Side-chain changes in an antibody against a surface-adhesin protein E-like domain

The target was a surface-adhesin protein E-like domain-containing protein from Betaproteobacteria, possibly a single domain of it. The binder was an antibody Fv, numbered sequentially along each chain. All structures and binding effects here were computed, not measured.

Target sequence: MKKLCATLFALAATMAHAEWVKIDVKSSDQIERFIDPNRIRQSGPMNTMRRVWELSNLPTRMPNTARSIKSYIEYDCKDRRIRTIEEAFFSQHFAQGEPLAAMNQATKLGDWRDMGKGGADEMIFDRVCPSG

Starting antibody: VH: DVQLQESGPGLVKPSQSLSLTCSVTGYSFTTSINWNWIRQFPGNKLEWMGYIDDDGITGYNPSLKNRVSITRDTSKNQFFLKLNSVTAEDTARYYCTRTRLGISYWGQGTLVTVSA VL: DIVMTQSQKFMSTSVGDRVSITCKASQNIRGVLAWYQQKPGQSPKLLIYSASTRHTGVPDRFTGSGSGTDFTLTINNMKSEDLADYFCQQQYIGPSTFGAGTKLELK

Co-folded model of the target and the binder:
Amino acid sequence: MKKLCATLFALAATMAHAEWVKIDVKSSDQIERFIDPNRIRQSGPMNTMRRVWELSNLPTRMPNTARSIKSYIEYDCKDRRIRTIEEAFFSQHFAQGEPLAAMNQATKLGDWRDMGKGGADEMIFDRVCPSG
Amino acid sequence: DVQLQESGPGLVKPSQSLSLTCSVTGYSFTTSINWNWIRQFPGNKLEWMGYIDDDGITGYNPSLKNRVSITRDTSKNQFFLKLNSVTAEDTARYYCTRTRLGISYWGQGTLVTVSA
Amino acid sequence: DIVMTQSQKFMSTSVGDRVSITCKASQNIRGVLAWYQQKPGQSPKLLIYSASTRHTGVPDRFTGSGSGTDFTLTINNMKSEDLADYFCQQQYIGPSTFGAGTKLELK
Repeated sequence: MKKLCATLFALAATMAHAEWVKIDVKSSDQIERFIDPNRIRQSGPMNTMRRVWELSNLPTRMPNTARSIKSYIEYDCKDRRIRTIEEAFFSQHFAQGEPLAAMNQATKLGDWRDMGKGGADEMIFDRVCPSG
Repeated sequence: DVQLQESGPGLVKPSQSLSLTCSVTGYSFTTSINWNWIRQFPGNKLEWMGYIDDDGITGYNPSLKNRVSITRDTSKNQFFLKLNSVTAEDTARYYCTRTRLGISYWGQGTLVTVSA
Repeated sequence: DIVMTQSQKFMSTSVGDRVSITCKASQNIRGVLAWYQQKPGQSPKLLIYSASTRHTGVPDRFTGSGSGTDFTLTINNMKSEDLADYFCQQQYIGPSTFGAGTKLELK
């Protein structure tokens, strides 16, 4: 019966980052980037969009003292665009520690933008969107 | 309540080093703190100079990187600014600040004049 | 470096007015923006952080809004004690940077 699913759950249970899967980004900015594959949601008309929780672990602290960013991102798989639905900033890596004051406003909710070439956005898009 | 107080010489000659002390009181030990130096020039322009954090890690404004260093003495609740090779353009009011989770507290500031 | 632009250096206003001070970032700063008030002879005092969160003790007449690159500090029912310089600061990417300031003056 679901041998692969049981194996994946067992491996996730033994790893320190059971919910976050790292994205191998070619960039040298030293930001570690992750997605949560267990919380990918289909959205939009005809389910052509994907909503993904993403995490960035910063190598150095932001001026506001955040060390990680947890973002809810929507990918338009048809038109190859992305937008940020909401973000939260945390004082420690992996969205641990104290959250900074509320992310009540999604930055430019509904504002679509193009993906960068060869970056984390495109890699995540290829992973969560159906291939042609 | 956290209180910060700057101290140091108010007059420095060109080509010498500027050294300032920030004394911190009312501090409760906690994490996720940046201890910053910020200066305000005549004409009110503000410039962030750099920080030292609660782990002792520093970050500097690239425009000042070769001249600025920030250190701390945790046993005395103090942190320090050193700015080398000063010129008249470094004349400003120097503030020490504490930032935690987006909230910043500022000292009163100390005026430093660089003059021959 | 992220450039923070306050296009109005001076703004004339009257007691009781609604005043809006703008700040524009040269790139998306994800709402990680602070507003400060500075009166003559005083250090800057934090009003708003994270674009819209009032710091403790700041009167309700001060509100922050905006996202991405365009931010606004609004003072409703302006009072004479609100005559000051106002600065925005991005706290997103080092080096942290400030706008040049906006001075509120009486008409």

The site centred on the target loop from R61 to T65, flanked by R67, E87 and F89 on strands and by E98 and L100 on another loop. The starting design was the first running best.

The first variant was light-chain I93->E, at a CDR-L3 residue that grazed target P63. It was predicted to bind far more weakly, and no reliable pose emerged. A charge may have been costly beside the nonpolar proline.

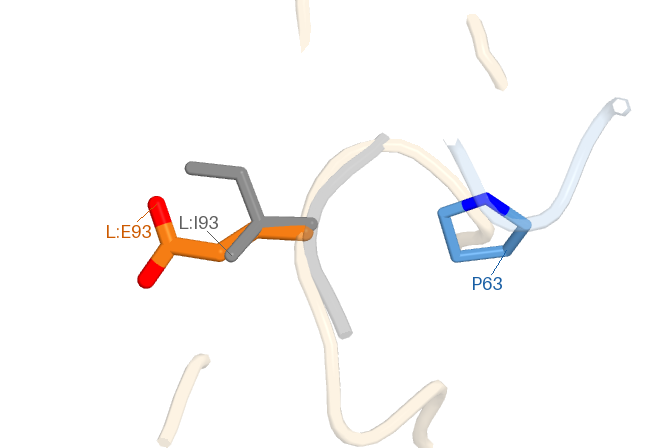
Light-chain I93->E is overlaid on the earlier pose near target P63, with the old side chain gray, the new one orange and target residues blue. Dashes in these pictures mark polar contacts in a single prediction; the text counts only contacts that most of the models share.

Heavy-chain S32->I altered a CDR-H1 residue whose backbone hydrogen-bonded to target T65. The modelled interaction got much weaker, with no convincing placement of the antibody. Branched isoleucine may have been too bulky there.

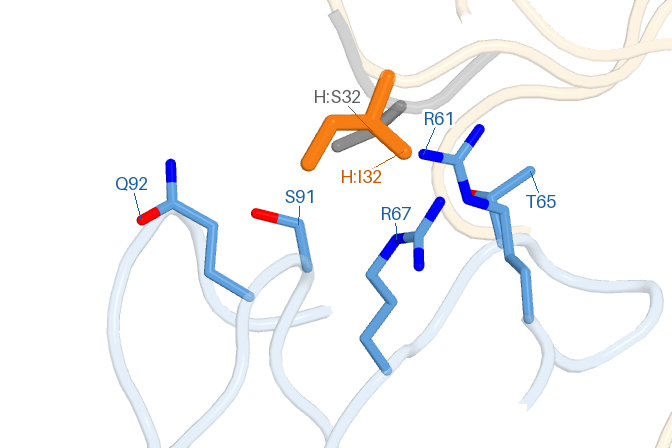
Heavy-chain S32->I is overlaid on the earlier pose near target R61, T65 and S91.

In CDR-H3, heavy-chain L101->T replaced a leucine that lay against target E98 and L100 and bonded through its backbone to N64 and T65. This was predicted to be severely damaging and left the pose uncertain. Threonine, shorter and branched near the backbone, perhaps could not reach the same surface.

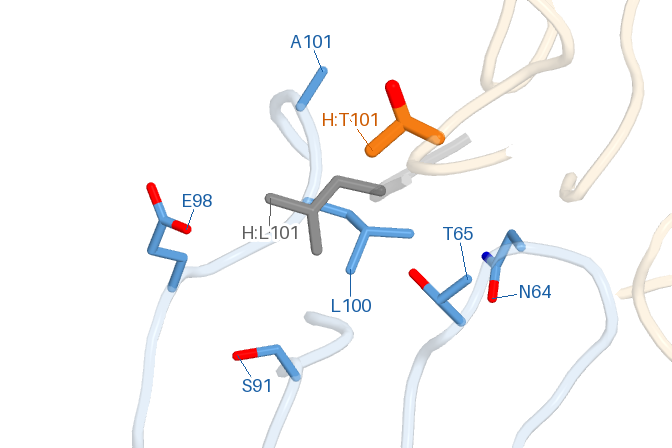
Heavy-chain L101->T is overlaid on the earlier pose near target N64, T65, E98 and L100.

Heavy-chain D55->E lengthened a CDR-H2 residue that formed a salt bridge with target R67. The variant was predicted to bind more tightly and became the running best. Glutamate paired with both R61 and R67, probably thanks to its extra reach, and heavy-chain S32 gained a hydrogen bond to target S91.

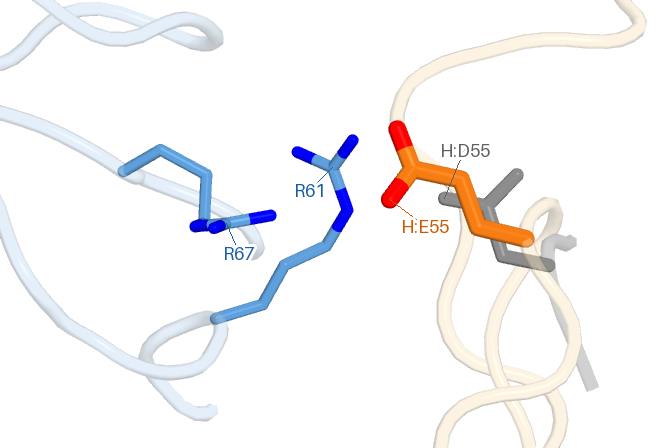
Heavy-chain D55->E is shown with target R61 and R67.

Heavy-chain S32->G removed the serine side chain, from a residue now bonded to target S91 as well as T65. The modelled interaction got weaker. The backbone bond to T65 survived, but the bond to S91 disappeared. Together with the isoleucine result, this suggested a preference for a small side chain, less flexible than glycine.

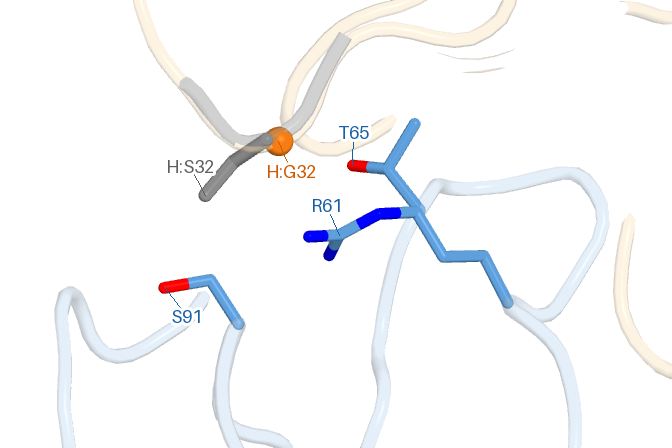
Heavy-chain S32->G is shown with target R61, T65 and S91.

Light-chain I93->L revisited the marginal contact with target P63. The substitution was predicted to be tolerated, leaving the running best unchanged. Leucine also only brushed P63, so hydrophobic character seemed to matter more than exact shape.

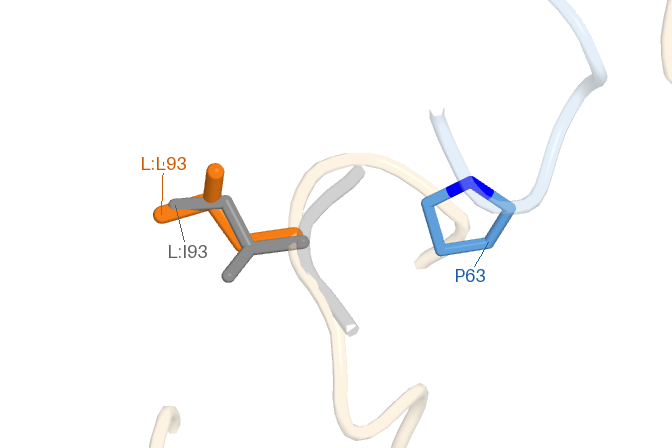
Light-chain I93->L is shown with target P63.

Light-chain V32->L enlarged a CDR-L1 residue nestled against target M62, N64 and F89. Predicted binding stayed about level, and valine was retained. Leucine kept only the F89 contact, while heavy-chain I57 met target T60, so gains and losses may have cancelled.

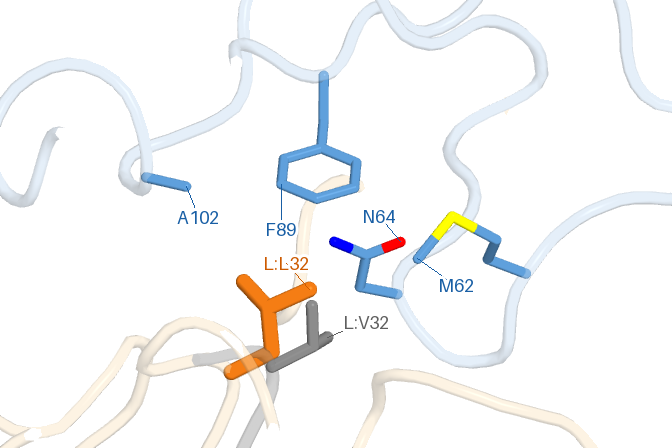
Light-chain V32->L is shown with target M62, N64 and F89.

Heavy-chain N34->V changed a CDR-H1 residue that touched target T65 and, in the running best, hydrogen-bonded to the backbone of M62. The variant was predicted to bind much more weakly. Valine rested against R61 and T65 but could not supply that bond, a possible cost in this setting.

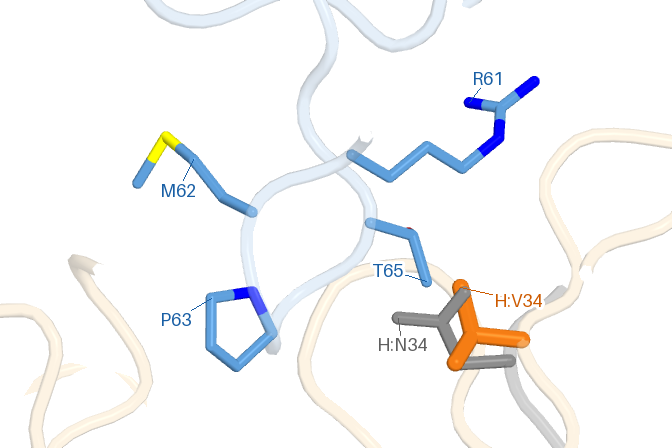
Heavy-chain N34->V is shown with target R61, M62 and T65.

Light-chain R30->F put an aromatic ring in place of the CDR-L1 arginine paired with target E87. The modelled interaction weakened sharply, and no dependable pose was found. Losing the positive partner for E87 was the likely cause.

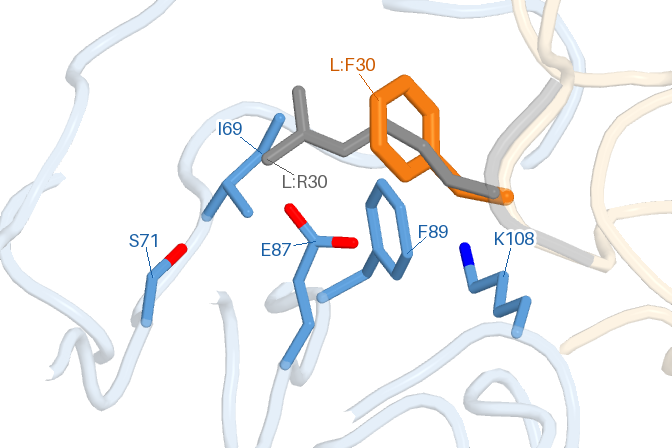
Light-chain R30->F is shown with target I69, E87 and F89.

Heavy-chain N34->D swapped the amide contacting target M62 and T65 for a carboxylate. This was predicted to be highly damaging, with the binding arrangement unresolved. Aspartate cannot donate a side-chain hydrogen bond, and its charge may have been poorly accommodated near the loop backbone.

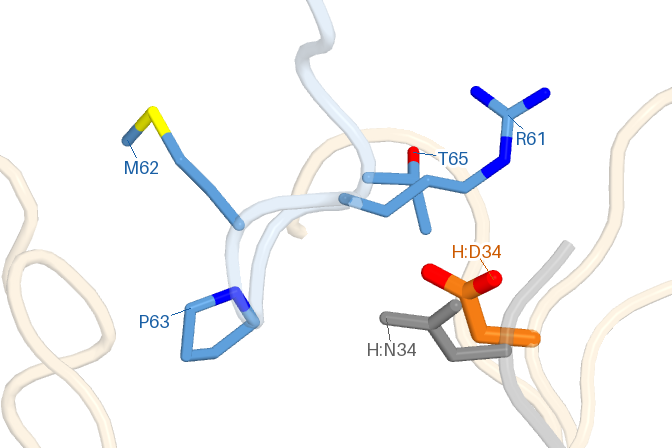
Heavy-chain N34->D is overlaid on the earlier pose near target R61, M62 and T65.

Heavy-chain R100->Y replaced the CDR-H3 arginine that formed a salt bridge with target E98. Weaker binding was predicted. Tyrosine hydrogen-bonded to E98, probably a poor exchange for a charge pair. Heavy-chain S32 also lost its bond to target S91, and heavy-chain L101 its backbone bond to target N64.

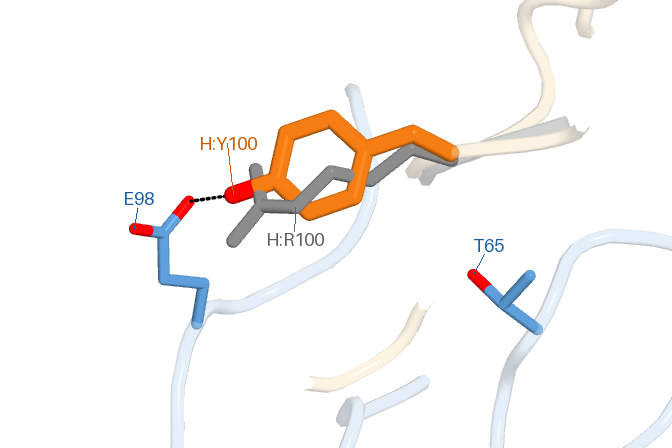
Heavy-chain R100->Y is shown with target T65 and E98.

Light-chain G94->N added a side chain where CDR-L3 only skimmed target P63. It was predicted to be advantageous and joined heavy-chain E55 in the running best. Asparagine settled against P63 and hydrogen-bonded to the backbone of R61, apparently using space that glycine had left empty.

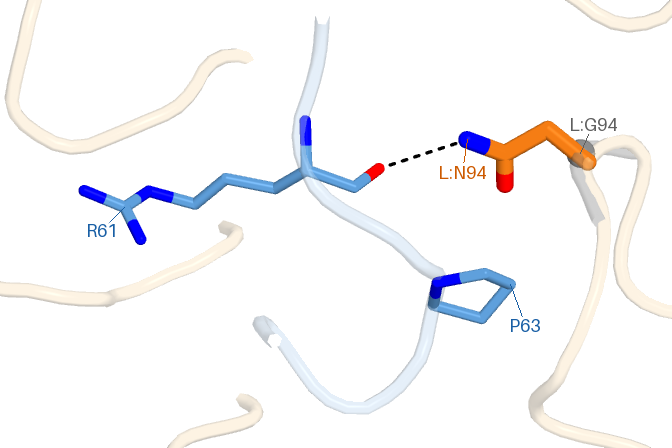
Light-chain G94->N is shown with target R61 and P63.

Light-chain S50->T added a methyl group to a CDR-L2 residue in faint contact with target A102 and M103. The modelled interaction was essentially unchanged, so serine stayed. Threonine leaned on target A101, while the bond from heavy-chain S32 to target S91 vanished, suggesting that neither contact was decisive.

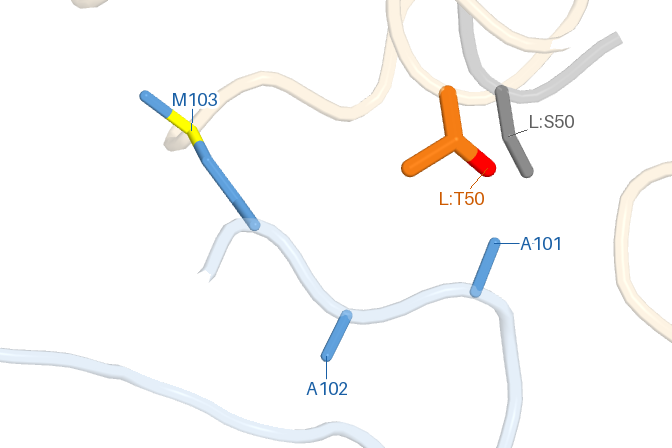
Light-chain S50->T is shown with target A101, A102 and M103.

Heavy-chain D54->I exchanged the CDR-H2 aspartate paired with target R61 for a hydrophobic residue. The variant was predicted to bind far more weakly. Isoleucine found no lasting contact, heavy-chain E55 lost its salt bridges to R61 and R67, and heavy-chain S32 lost its bond to S91. A new backbone bond from heavy-chain T31 to R61 did not compensate. D54 probably helped hold the whole acidic loop in place.

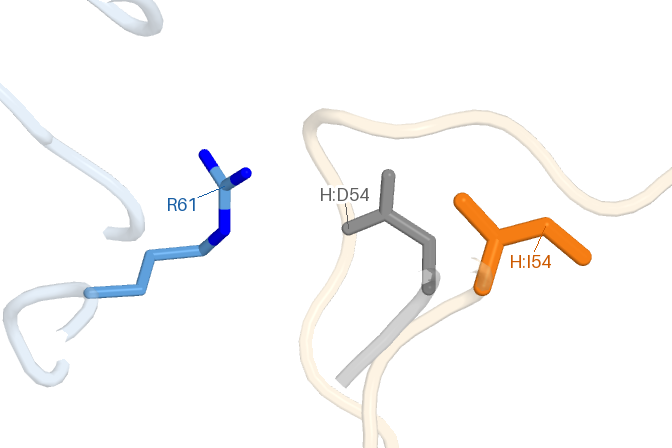
Heavy-chain D54->I is shown with target R61.

Heavy-chain L101->H returned to the leucine that covered target E98 and L100 and bonded to N64 and T65. It was predicted to be tolerated, without displacing the running best. Histidine preserved those contacts, touched S91 and hydrogen-bonded to E98. Given the threonine result, size and shape seemed more important than hydrophobicity.

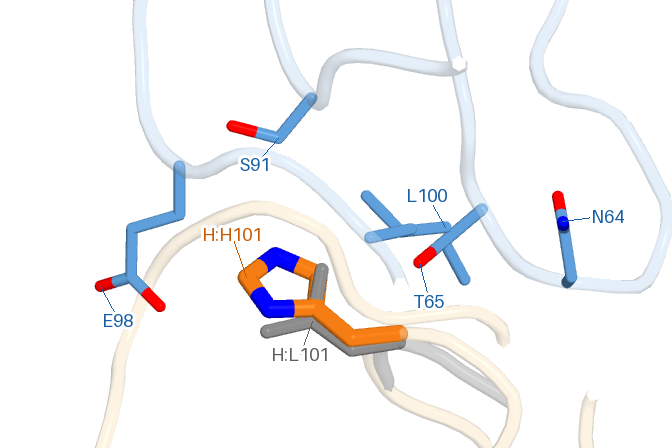
Heavy-chain L101->H is shown with target N64, T65, S91, E98 and L100.

Heavy-chain N34->V was then tested with light-chain N94 present, where the old asparagine touched target R61 and T65 and bonded to the M62 backbone. The modelled interaction got stronger, and the variant became the running best. Valine again rested against R61 and T65, while light-chain N94 lost its bond to R61. The contacts did not explain the reversal. Only light-chain G94->N separated the two backgrounds, so the positions may have been coupled, and the M62 bond was evidently not always needed.

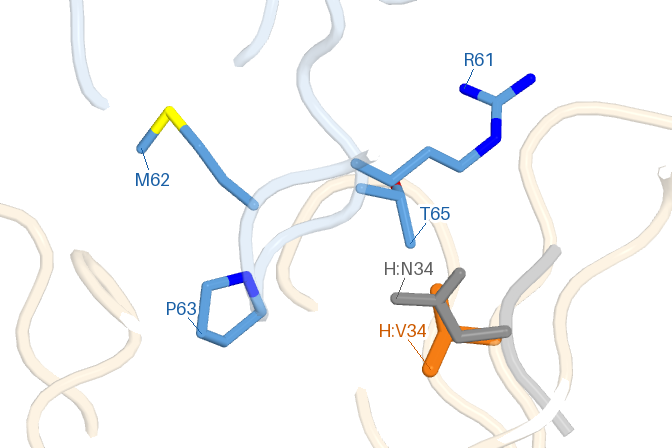
Heavy-chain N34->V, in the design carrying light-chain N94, is shown with target R61, M62, P63 and T65.

That variant was the best overall, combining heavy-chain D55->E and N34->V with light-chain G94->N. It was predicted to bind far more tightly than the start, although confidence in its interface was only moderate.

Final antibody: VH: DVQLQESGPGLVKPSQSLSLTCSVTGYSFTTSIVWNWIRQFPGNKLEWMGYIDDEGITGYNPSLKNRVSITRDTSKNQFFLKLNSVTAEDTARYYCTRTRLGISYWGQGTLVTVSA VL: DIVMTQSQKFMSTSVGDRVSITCKASQNIRGVLAWYQQKPGQSPKLLIYSASTRHTGVPDRFTGSGSGTDFTLTINNMKSEDLADYFCQQQYINPSTFGAGTKLELK

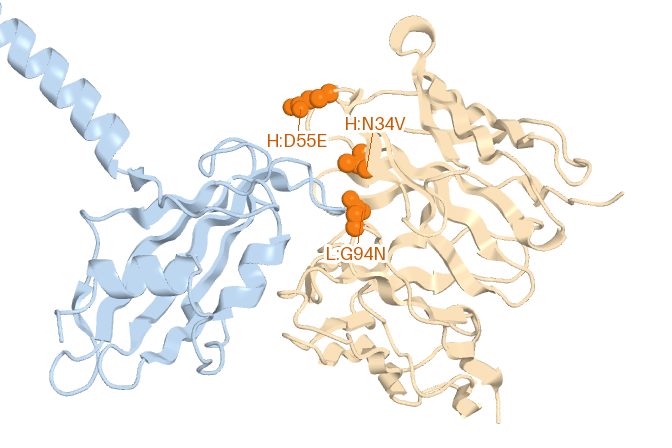
The final complex is shown with the target pale blue, the binder pale orange and the side chains that differ from the start as orange spheres.

The predictions favored matching the target's charges: heavy-chain D54 for R61, heavy-chain E55 for R67, heavy-chain R100 for E98 and light-chain R30 for E87. Between these pairs, target N64 and T65 were held by backbone hydrogen bonds from heavy-chain S32, L101 and G102 and light-chain Q91.

The modelled preferences were serine at heavy-chain 32, leucine or histidine at heavy-chain 101, an aliphatic residue at light-chain 32 and 93, and asparagine at light-chain 94 against target P63. Valine at heavy-chain 34 was favored only alongside that asparagine. The predictions argued against neutralizing the charged partners, placing an acid at heavy-chain 34 or light-chain 93, using isoleucine or glycine at heavy-chain 32, and putting threonine at heavy-chain 101.